Biochemist: Which surface of molybdenum cofactor biosynthesis protein B does this nanobody cover?

Target: MTQHFPSSTTESPSEQHREESPDSVPVAVLTLSDTRGPDDDRSGAMIREFLTWRGHSVVAYEILPDDPDTMRDLLTRWIANPAISAIITNGGTGISSRDSTHDVVAGLLDKTLDGFGELFRMISWQEIGAAAMLSRAIAGSVGATAIFALPGSSNAVRLAMEKLIGPELSHVVYELKKHRSYTHTD

Starting nanobody: EVQLVESGGGLVQPGGSLRLSCAASGFTFSDYAMYWVRQAPGKGLEWVATIMAIFDSTYYVDSVKGRFTISRDNAKKSLYLQMNSLRAEDTAVYYCARVDESKLRRGRNLLDALYRGQGTLVTVSS

The predicted pose of the binder on its target:
């Protein structure tokens, strides 16, 4: 017996996995910030705590400045790492000239999960109204790796993790790995 | 060494109230999400409530929402569960718990990856 609770979104937060999904997803977390370190990265700490509570493992955590080349280099290494099944970033998703995360991630994705951004803005609308238009949150996949790029505010992180990523992370990873064989050498 | 000591259980009539307490030691209490889990006679372990350390949220199993309140006092390294409007089906041994991160990284179910105390018995009976 591998399940003690329903596998729906109303089940125990510690058991909120779909019945056919992996129990634990190995996740890498990236914070994009010019100013924060590990001791004051509240949004990154919230993501990591939530993942642990949902039964996932945080296998990598980095803070990088808002620099597209540095960000792309790290993301490319993480995508190539078979020990990492999902990547969650926060920060850099607005429309300012410093906000490069959306463009970097969009350039890497094989497939965009358009519903993520749409649902995130819908949920954000309920709290901040039309200002939700300024969010460029994006998700998708590269090979068997899921990527979710979130805004950097604590409130945006809470919404995305509670309403979208938490309920569906295991299922998304399962779908990306189902029937796939890793054909890359190295 | 992680230590968790529950107290406050007892016999209470349906509709009554109890407040459970848990004294924690051996780790930085304020850094960890804390849990109440319970085991009814002849049943498996059931998650009841969670209070997050950083995320600043509380979560409850549906059967206790509106009746139970989880809280913490980081200065006293204490976790609490206020249980109101108790029902016969709330009868169980209640455990204070914290995640064992090493077991969780191995892909184990969260309920199998907990440090727990010895438990405190709550009996709801006429």
């Amino acid at each position: 017996m591998t399940q003690h609770f329903p596998s729906s979104t109303t089940e125990s937060p510690s058991e909120q996995h779909r019945e056919e999904s992996p129990d634990s997803v190995p996740v890498a977390v990236l914070t994009l910030s010019d100013t924060r370190g590990p001791d004051d990265d509240r949004s990154g700490a919230m993501i990591r705590e939530f993942l642990t509570w949902r039964g996932h493992s945080v296998v990598a955590y980095e803070i990088l400045p808002d620099d597209p080349d540095t960000m792309r280099d790290l993301l490319t290494r993480w995508i190539a790492n078979p020990a990492i099944s999902a990547i969650i970033t926060n920060g850099g998703t607005g429309i300012s000239s410093r906000d490069s995360t959306h463009d970097v991630v969009a350039g890497l994705l094989d497939k965009t999960l358009d519903g993520f951004g749409e649902l995130f803005r819908m949920i954000s609308w309920q709290e901040i109204g039309a200002a939700a238009m300024l969010s460029r949150a994006i998700a998708g996949s590269v090979g068997a790796t899921a990527i979710f790029a979130l805004p950097g505010s604590s409130n945006a992180v809470r919404l995305a993790m509670e309403k979208l990523i938490g309920p569906e992370l295991s299922h998304v990873v399962y779908e990306l790995k189902k029937h796939r064989s890793y054909t890359h050498t190295d | 060494e992680v230590q968790l000591v529950e107290s406050g259980g007892g016999l209470v009539q349906p509709g009554g109230s109890l407040r459970l307490s848990c004294a924690a030691s051996g780790f930085t209490f304020s850094d960890y999400a804390m849990y109440w889990v319970r085991q009814a006679p002849g049943k498996g372990l059931e998650w009841v409530a969670t209070i997050m350390a950083i995320f600043d949220s509380t979560y409850y199993v549906d059967s206790v929402k509106g009746r139970f309140t989880i809280s913490r006092d980081n200065a006293k390294k204490s976790l609490y569960l206020q249980m109101n409007s108790l029902r016969a089906e709330d009868t169980a041994v209640y455990y204070c718990a914290r995640v064992d991160e090493s077991k969780l990284r191995r892909g184990r179910n969260l309920l199998d990856a907990l440090y727990r105390g010895q438990g405190t018995l709550v009996t709801v009976s006429s």

Structural biologist: A mostly helical patch. The binder's CDR2 loop lies across target Met46, Glu49, Phe50 and Trp53, while CDR3 reaches target Thr52 and Gly55. Numbering is sequential along each chain, without an antibody scheme. Every structure and binding outcome here is computed, not measured.

Biochemist: What does the first round, p.Ile54Tyr/p.Arg105Tyr, do to the nanobody?

Structural biologist: It is expected to be a weaker binder. Tyr54 keeps isoleucine's contacts with target Arg42, Ala45, Met46 and Glu49, and Tyr105 gains a backbone hydrogen bond to target Ser24. The binder shifts, but the contacts don't explain the decline.

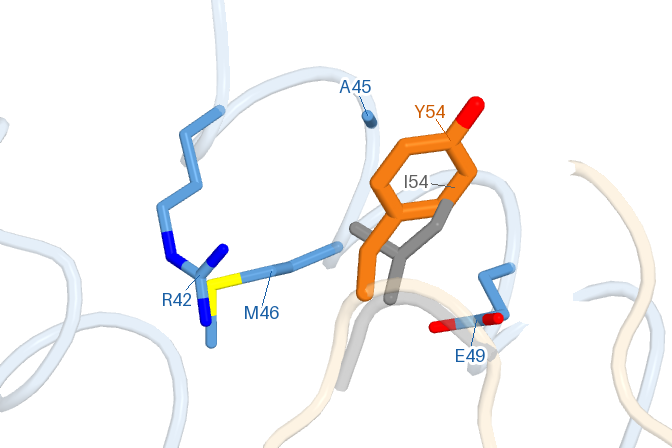
The p.Ile54Tyr site with target Arg42, Ala45, Met46 and Glu49, showing the old side chain gray, the new orange and target residues blue. The close-ups each come from a single predicted structure, whose polar contacts are dashed; the text follows the consensus of the predictions, so the two can differ.

Biochemist: How about p.Asp31Thr/p.Met52Phe?

Structural biologist: A weaker binder is expected. Thr31 gains a backbone hydrogen bond to target Arg42, and Phe52 trades target Glu49 for Glu162. As the pose moves, binder Ala53 loses its backbone bond to target Glu49 and binder Ile54 leaves target Ala45 and Met46, which may outweigh the gains.

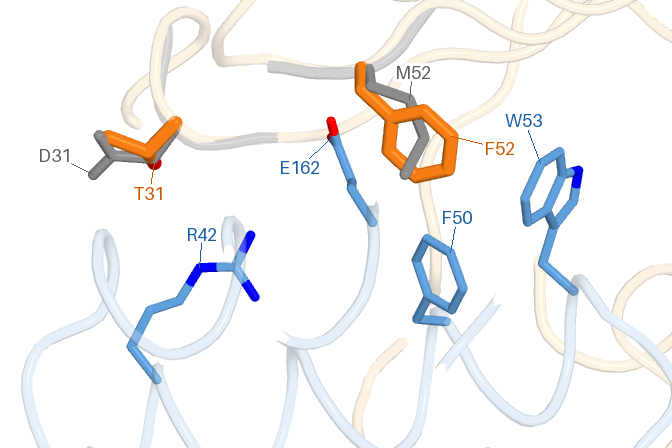
The p.Asp31Thr/p.Met52Phe sites with target Arg42, Phe50, Trp53 and Glu162, the old binder overlaid on the new pose.

Biochemist: And p.Ile54Tyr/p.Phe55Gly?

Structural biologist: This is expected to be a much weaker binder, and it cannot be placed reliably. Glycine removes the ring that rests against target Met46, Phe50 and Arg158 and may loosen the loop, though its effect isn't isolated.

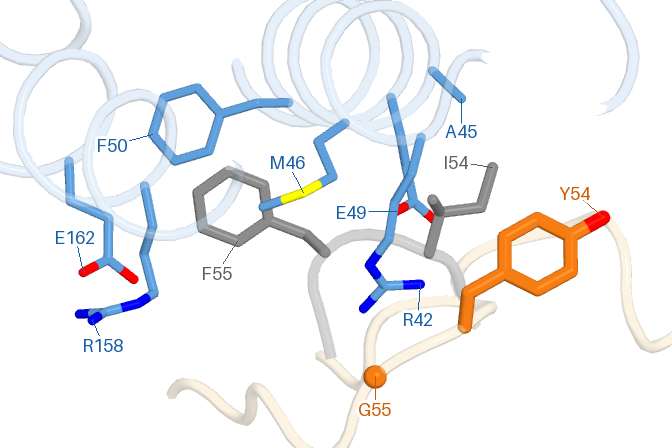
The p.Ile54Tyr/p.Phe55Gly sites on the earlier pose, with target Met46, Glu49, Phe50 and Arg158.

Biochemist: What comes of p.Thr50Ser/p.Val99Trp?

Structural biologist: The expectation is a much weaker binder, with no trustworthy pose. Binder Thr50 packs against and hydrogen-bonds to target Trp53, and Val99 meets target Thr52. Serine drops a methyl group and tryptophan adds considerable bulk, so either could spoil the fit.

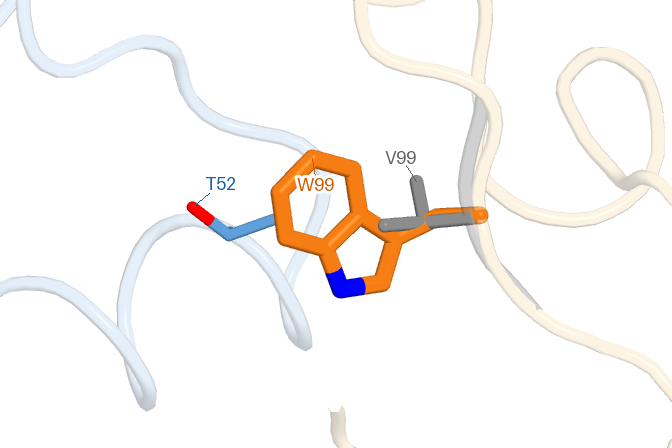
The p.Val99Trp change on the earlier pose, beside target Thr52.

Biochemist: What about p.Phe55Tyr/p.Tyr59Leu?

Structural biologist: That pair is expected to make a much weaker binder, whose position is uncertain. Leucine cannot keep Tyr59's hydrogen bond to target Glu162, and Tyr55 would bring a hydroxyl into a partly nonpolar site.

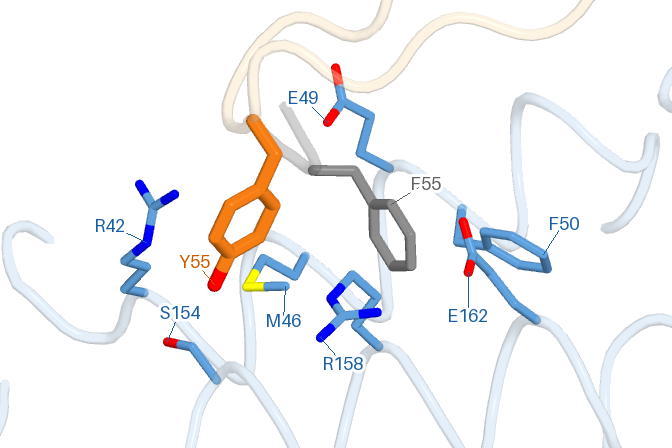
The p.Phe55Tyr change on the earlier pose, among target Met46, Phe50, Arg158 and Glu162.

Biochemist: How does p.Ile54Tyr/p.Asp56Trp fare?

Structural biologist: It is expected to be a weaker binder. The original Asp56 only grazes target Arg42. Two larger rings might crowd CDR2, but without a dependable pose that is a guess.

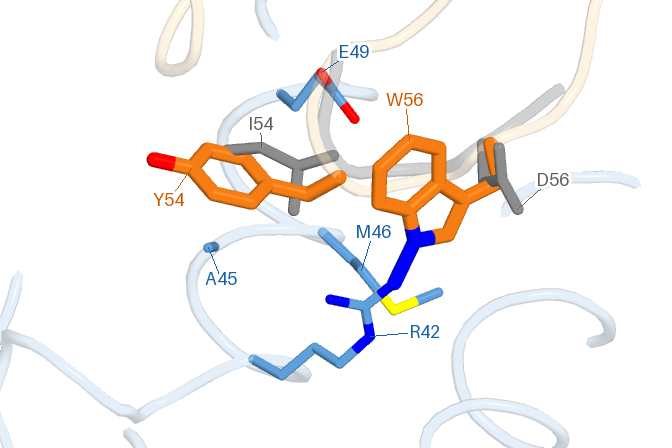
The p.Ile54Tyr/p.Asp56Trp sites with target Arg42, Ala45, Met46 and Glu49.

Biochemist: And p.Phe55Tyr/p.Asn109Tyr?

Structural biologist: A much weaker binder is expected, and its placement is unresolved. Binder Asn109 hardly reaches target Thr2, so it has little contact to lose. Both variants carrying Tyr55 fare badly, which casts suspicion on the hydroxyl, although neither tests it alone.

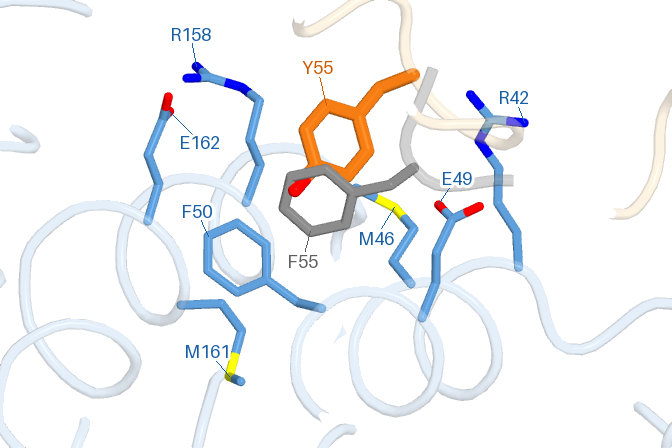
The p.Phe55Tyr change among target Met46, Phe50, Arg158 and Met161.

Biochemist: What happens with p.Asp56Ser/p.Leu104Arg?

Structural biologist: This is expected to be a much weaker binder than the start, which is still the best design so far. Leu104 lies against target Thr52 and Gly55, where a long, charged arginine may fit poorly. No reliable pose shows the new contacts.

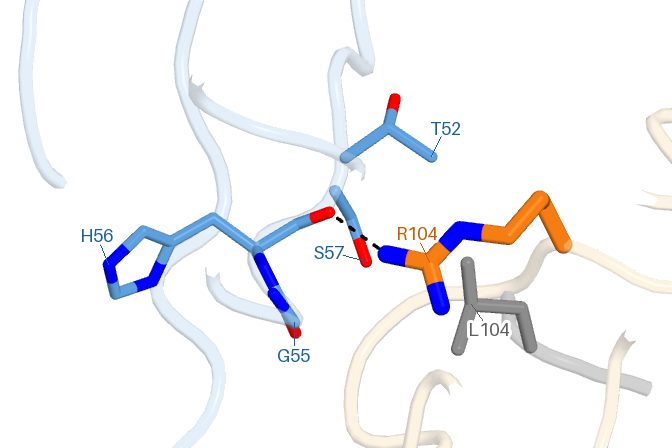
The p.Leu104Arg change near target Thr52, Gly55, His56 and Ser57.

Biochemist: What about p.Ser57Leu/p.Asn109Gly?

Structural biologist: It is expected to be a much stronger binder, and becomes the best design so far. Binder Ser57 only brushes target Arg158 and Glu162, whereas leucine packs against target Phe50 and Arg158, plausibly burying more nonpolar surface. Gly109 makes little contact but may let CDR3 bend differently. The pose adjusts: framework Trp47 meets target Trp53, while binder Phe55 trades target Phe50, Arg158 and its backbone bond to Glu49 for Arg42 and Ser154. Neither change can take sole credit.

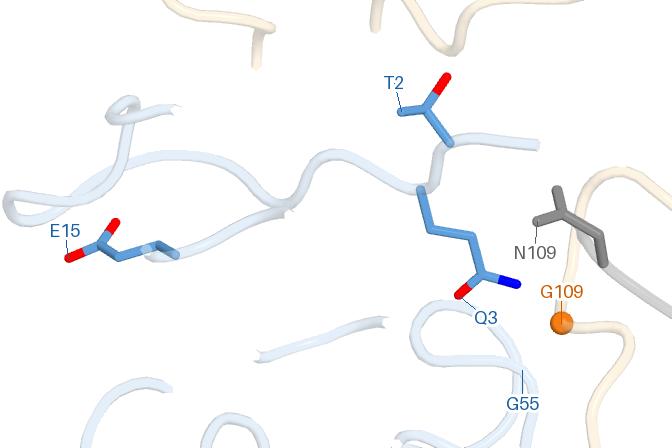
The p.Asn109Gly change with target Thr2, Gln3, Glu15 and Gly55.

Biochemist: On that background, what does p.Leu57Asp/p.Val99Asn do?

Structural biologist: It gives what is expected to be a weaker binder. Asp57 loses target Phe50 and scarcely reaches Arg158, despite their opposite charges, and Asn99 keeps only a faint touch on target Thr52. Nonpolar packing seems to matter at one or both sites.

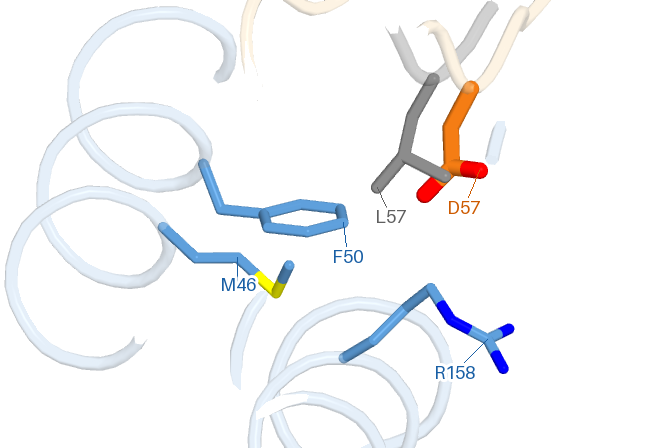
The p.Leu57Asp change beside target Met46, Phe50 and Arg158.

Biochemist: And p.Met52Phe/p.Leu104Asn?

Structural biologist: A stronger binder is expected, so both changes join the best design so far. Phe52 keeps methionine's contacts with target Glu49, Phe50 and Trp53, and its ring may suit the two aromatics. Asn104 gives up leucine's packing against target Gly55, keeps target Ser57 and hydrogen-bonds to the backbone of target His56. The pose shifts, and binder Tyr59 loses its hydrogen bond to target Glu162. Since Phe52 also appears in the second round's setback, any benefit from it may depend on context.

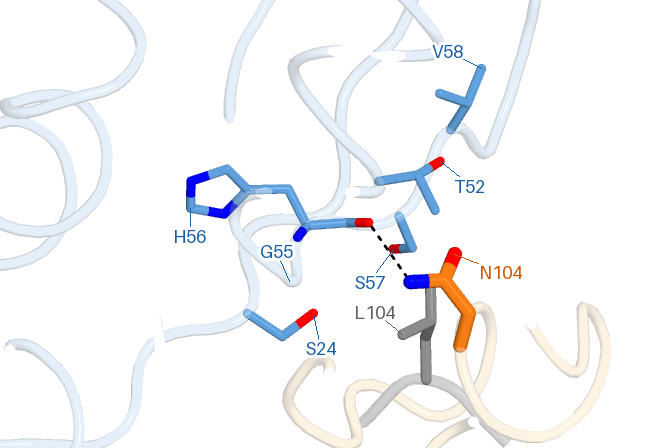
The p.Leu104Asn change near target Thr52, Gly55, His56 and Ser57.

Biochemist: How does p.Tyr59His/p.Leu110Trp compare?

Structural biologist: It is expected to be a much weaker binder. His59 retains target Phe50 and Trp53 but loses Glu162. In a shifted pose, Trp110 swaps leucine's packing against target Trp53 for a bond to that residue's backbone and contact with target Gly55. The new bond may not repay the lost packing.

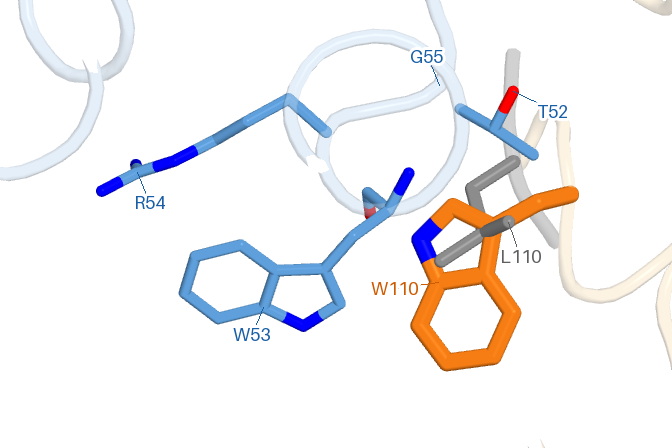
The p.Leu110Trp change beside target Thr52, Trp53, Arg54 and Gly55.

Biochemist: What comes of p.Val99Ile/p.Leu111Arg?

Structural biologist: The expected result is a much weaker binder. Ile99 still meets target Thr52, and Arg111, replacing a leucine with no steady contact, merely skims target Pro6. The harm may be indirect: although binder Tyr59 regains its hydrogen bond, the altered pose takes Leu110 off target Trp53 and Asn104 off target Ser57.

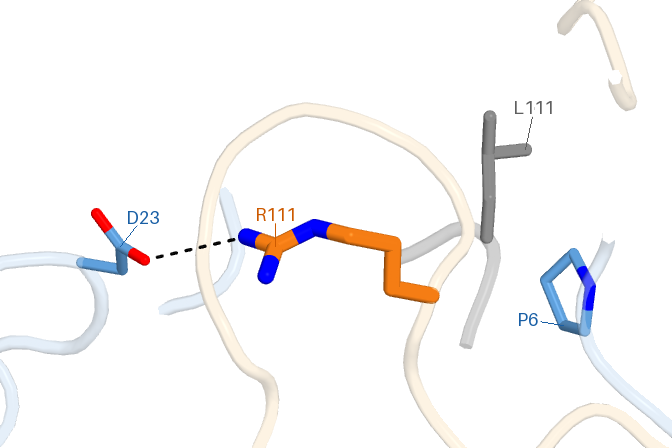
The p.Leu111Arg change with target Pro6 and Asp23, the old binder overlaid on the new pose.

Biochemist: And p.Tyr35Leu/p.Gly107Val?

Structural biologist: That variant is expected to be a much weaker binder. Leu35 loses tyrosine's contact with target Trp53, while Val107, like the glycine, stays at the fringe. The binder moves, and Asn104 loses its bond to target His56. Either loss could contribute.

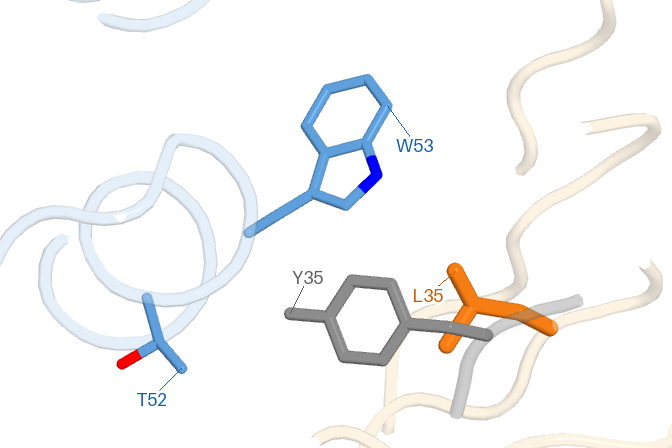
The p.Tyr35Leu change near target Thr52 and Trp53.

Biochemist: How about p.Tyr35Phe/p.Gly109Glu?

Structural biologist: A much weaker binder is expected. Phe35 keeps target Trp53, while Glu109 now meets target Pro6, and binder Trp47 and Leu110 reach target Phe5. Binder Asn104 loses both target His56 and Ser57, suggesting that contacts near the target's N-terminus are a poor substitute for that loop.

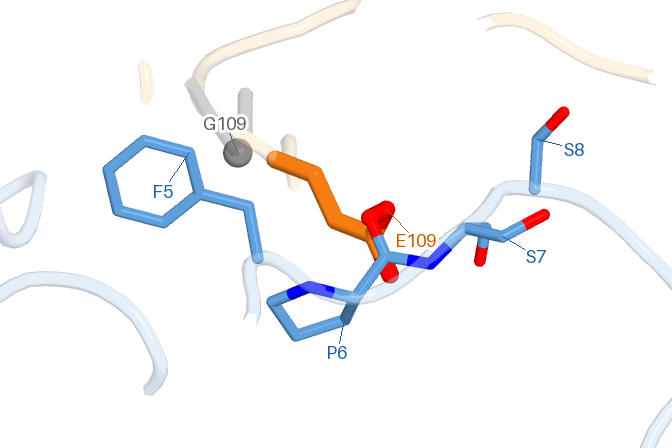
The p.Gly109Glu change with target Phe5, Pro6, Ser7 and Ser8, the old binder overlaid on the new pose.

Biochemist: What happens with p.Phe52Arg/p.Asn104Tyr?

Structural biologist: It is expected to be a much weaker binder, with no credible placement. Arginine would put a charge against target Phe50 and Trp53, and tyrosine may be too long to reproduce asparagine's bond to target His56.

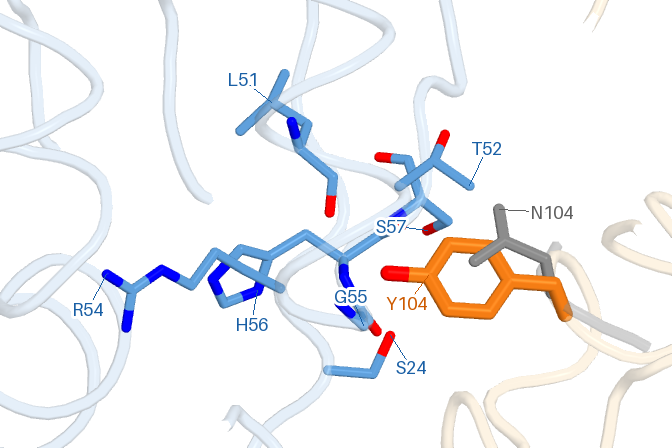
The p.Asn104Tyr change on the earlier pose, near target Thr52, Gly55, His56 and Ser57.

Biochemist: And p.Phe52Ile/p.Gly107Thr?

Structural biologist: The expectation is a much weaker binder, whose contacts cannot be read reliably. Branched isoleucine may fit target Phe50 and Trp53 less well than a flat ring or flexible methionine. Binder Gly107 hardly touches target Ser24, but threonine could restrict the shape of CDR3.

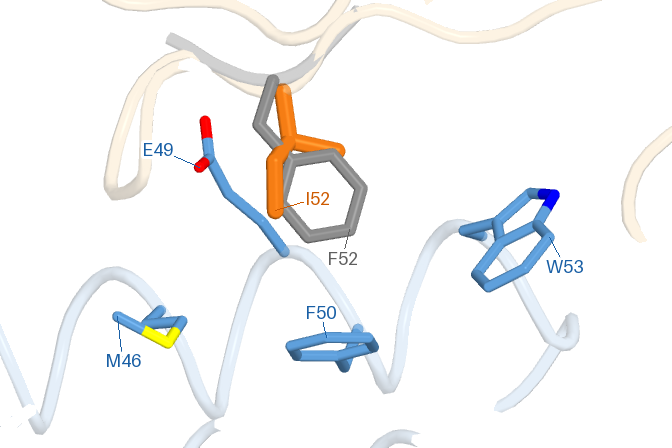
The p.Phe52Ile change on the earlier pose, with target Met46, Glu49, Phe50 and Trp53.

Biochemist: Which design comes out best overall?

Structural biologist: The one carrying p.Met52Phe/p.Ser57Leu/p.Leu104Asn/p.Asn109Gly. It is expected to be a much stronger binder than the start, and its interface is predicted with confidence.

Final nanobody: EVQLVESGGGLVQPGGSLRLSCAASGFTFSDYAMYWVRQAPGKGLEWVATIFAIFDLTYYVDSVKGRFTISRDNAKKSLYLQMNSLRAEDTAVYYCARVDESKNRRGRGLLDALYRGQGTLVTVSS

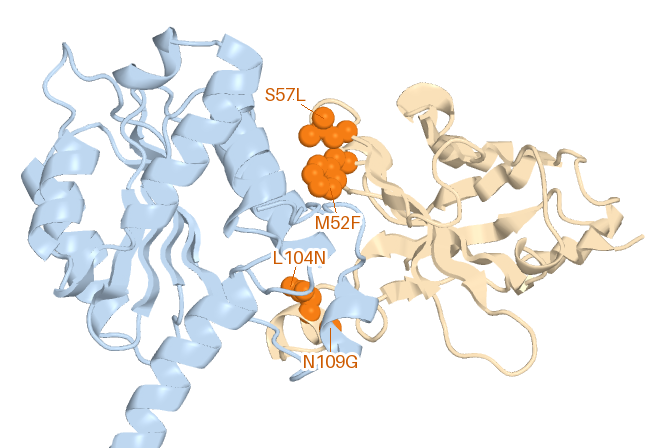
The whole final complex, with the target pale blue, the binder pale orange and side chains that differ from the start as orange spheres.

Biochemist: So what does this target want from a binder?

Structural biologist: The predictions favor surrounding target Trp53 with aromatic and nonpolar groups, here binder Tyr35, Trp47, Phe52, Tyr59 and Leu110, plus a hydrogen bond from Thr50. Binder Ile54, Phe55 and Leu57 extend that hydrophobic cover over target Met46 and Phe50, while the backbones of binder Ala53 and Ile54 bond to target Glu49. In CDR3, they favor valine at 99, a compact polar side chain at 104 that reaches the backbone of target His56, and glycines at 107 and 109.

They disfavor variants with charge at binder positions 52 or 57, isoleucine at 52, tyrosine at 54 or 55, loss of the rings at 35 or 55, or added bulk in CDR3. Because the changes all come in pairs, each single-position preference remains an inference.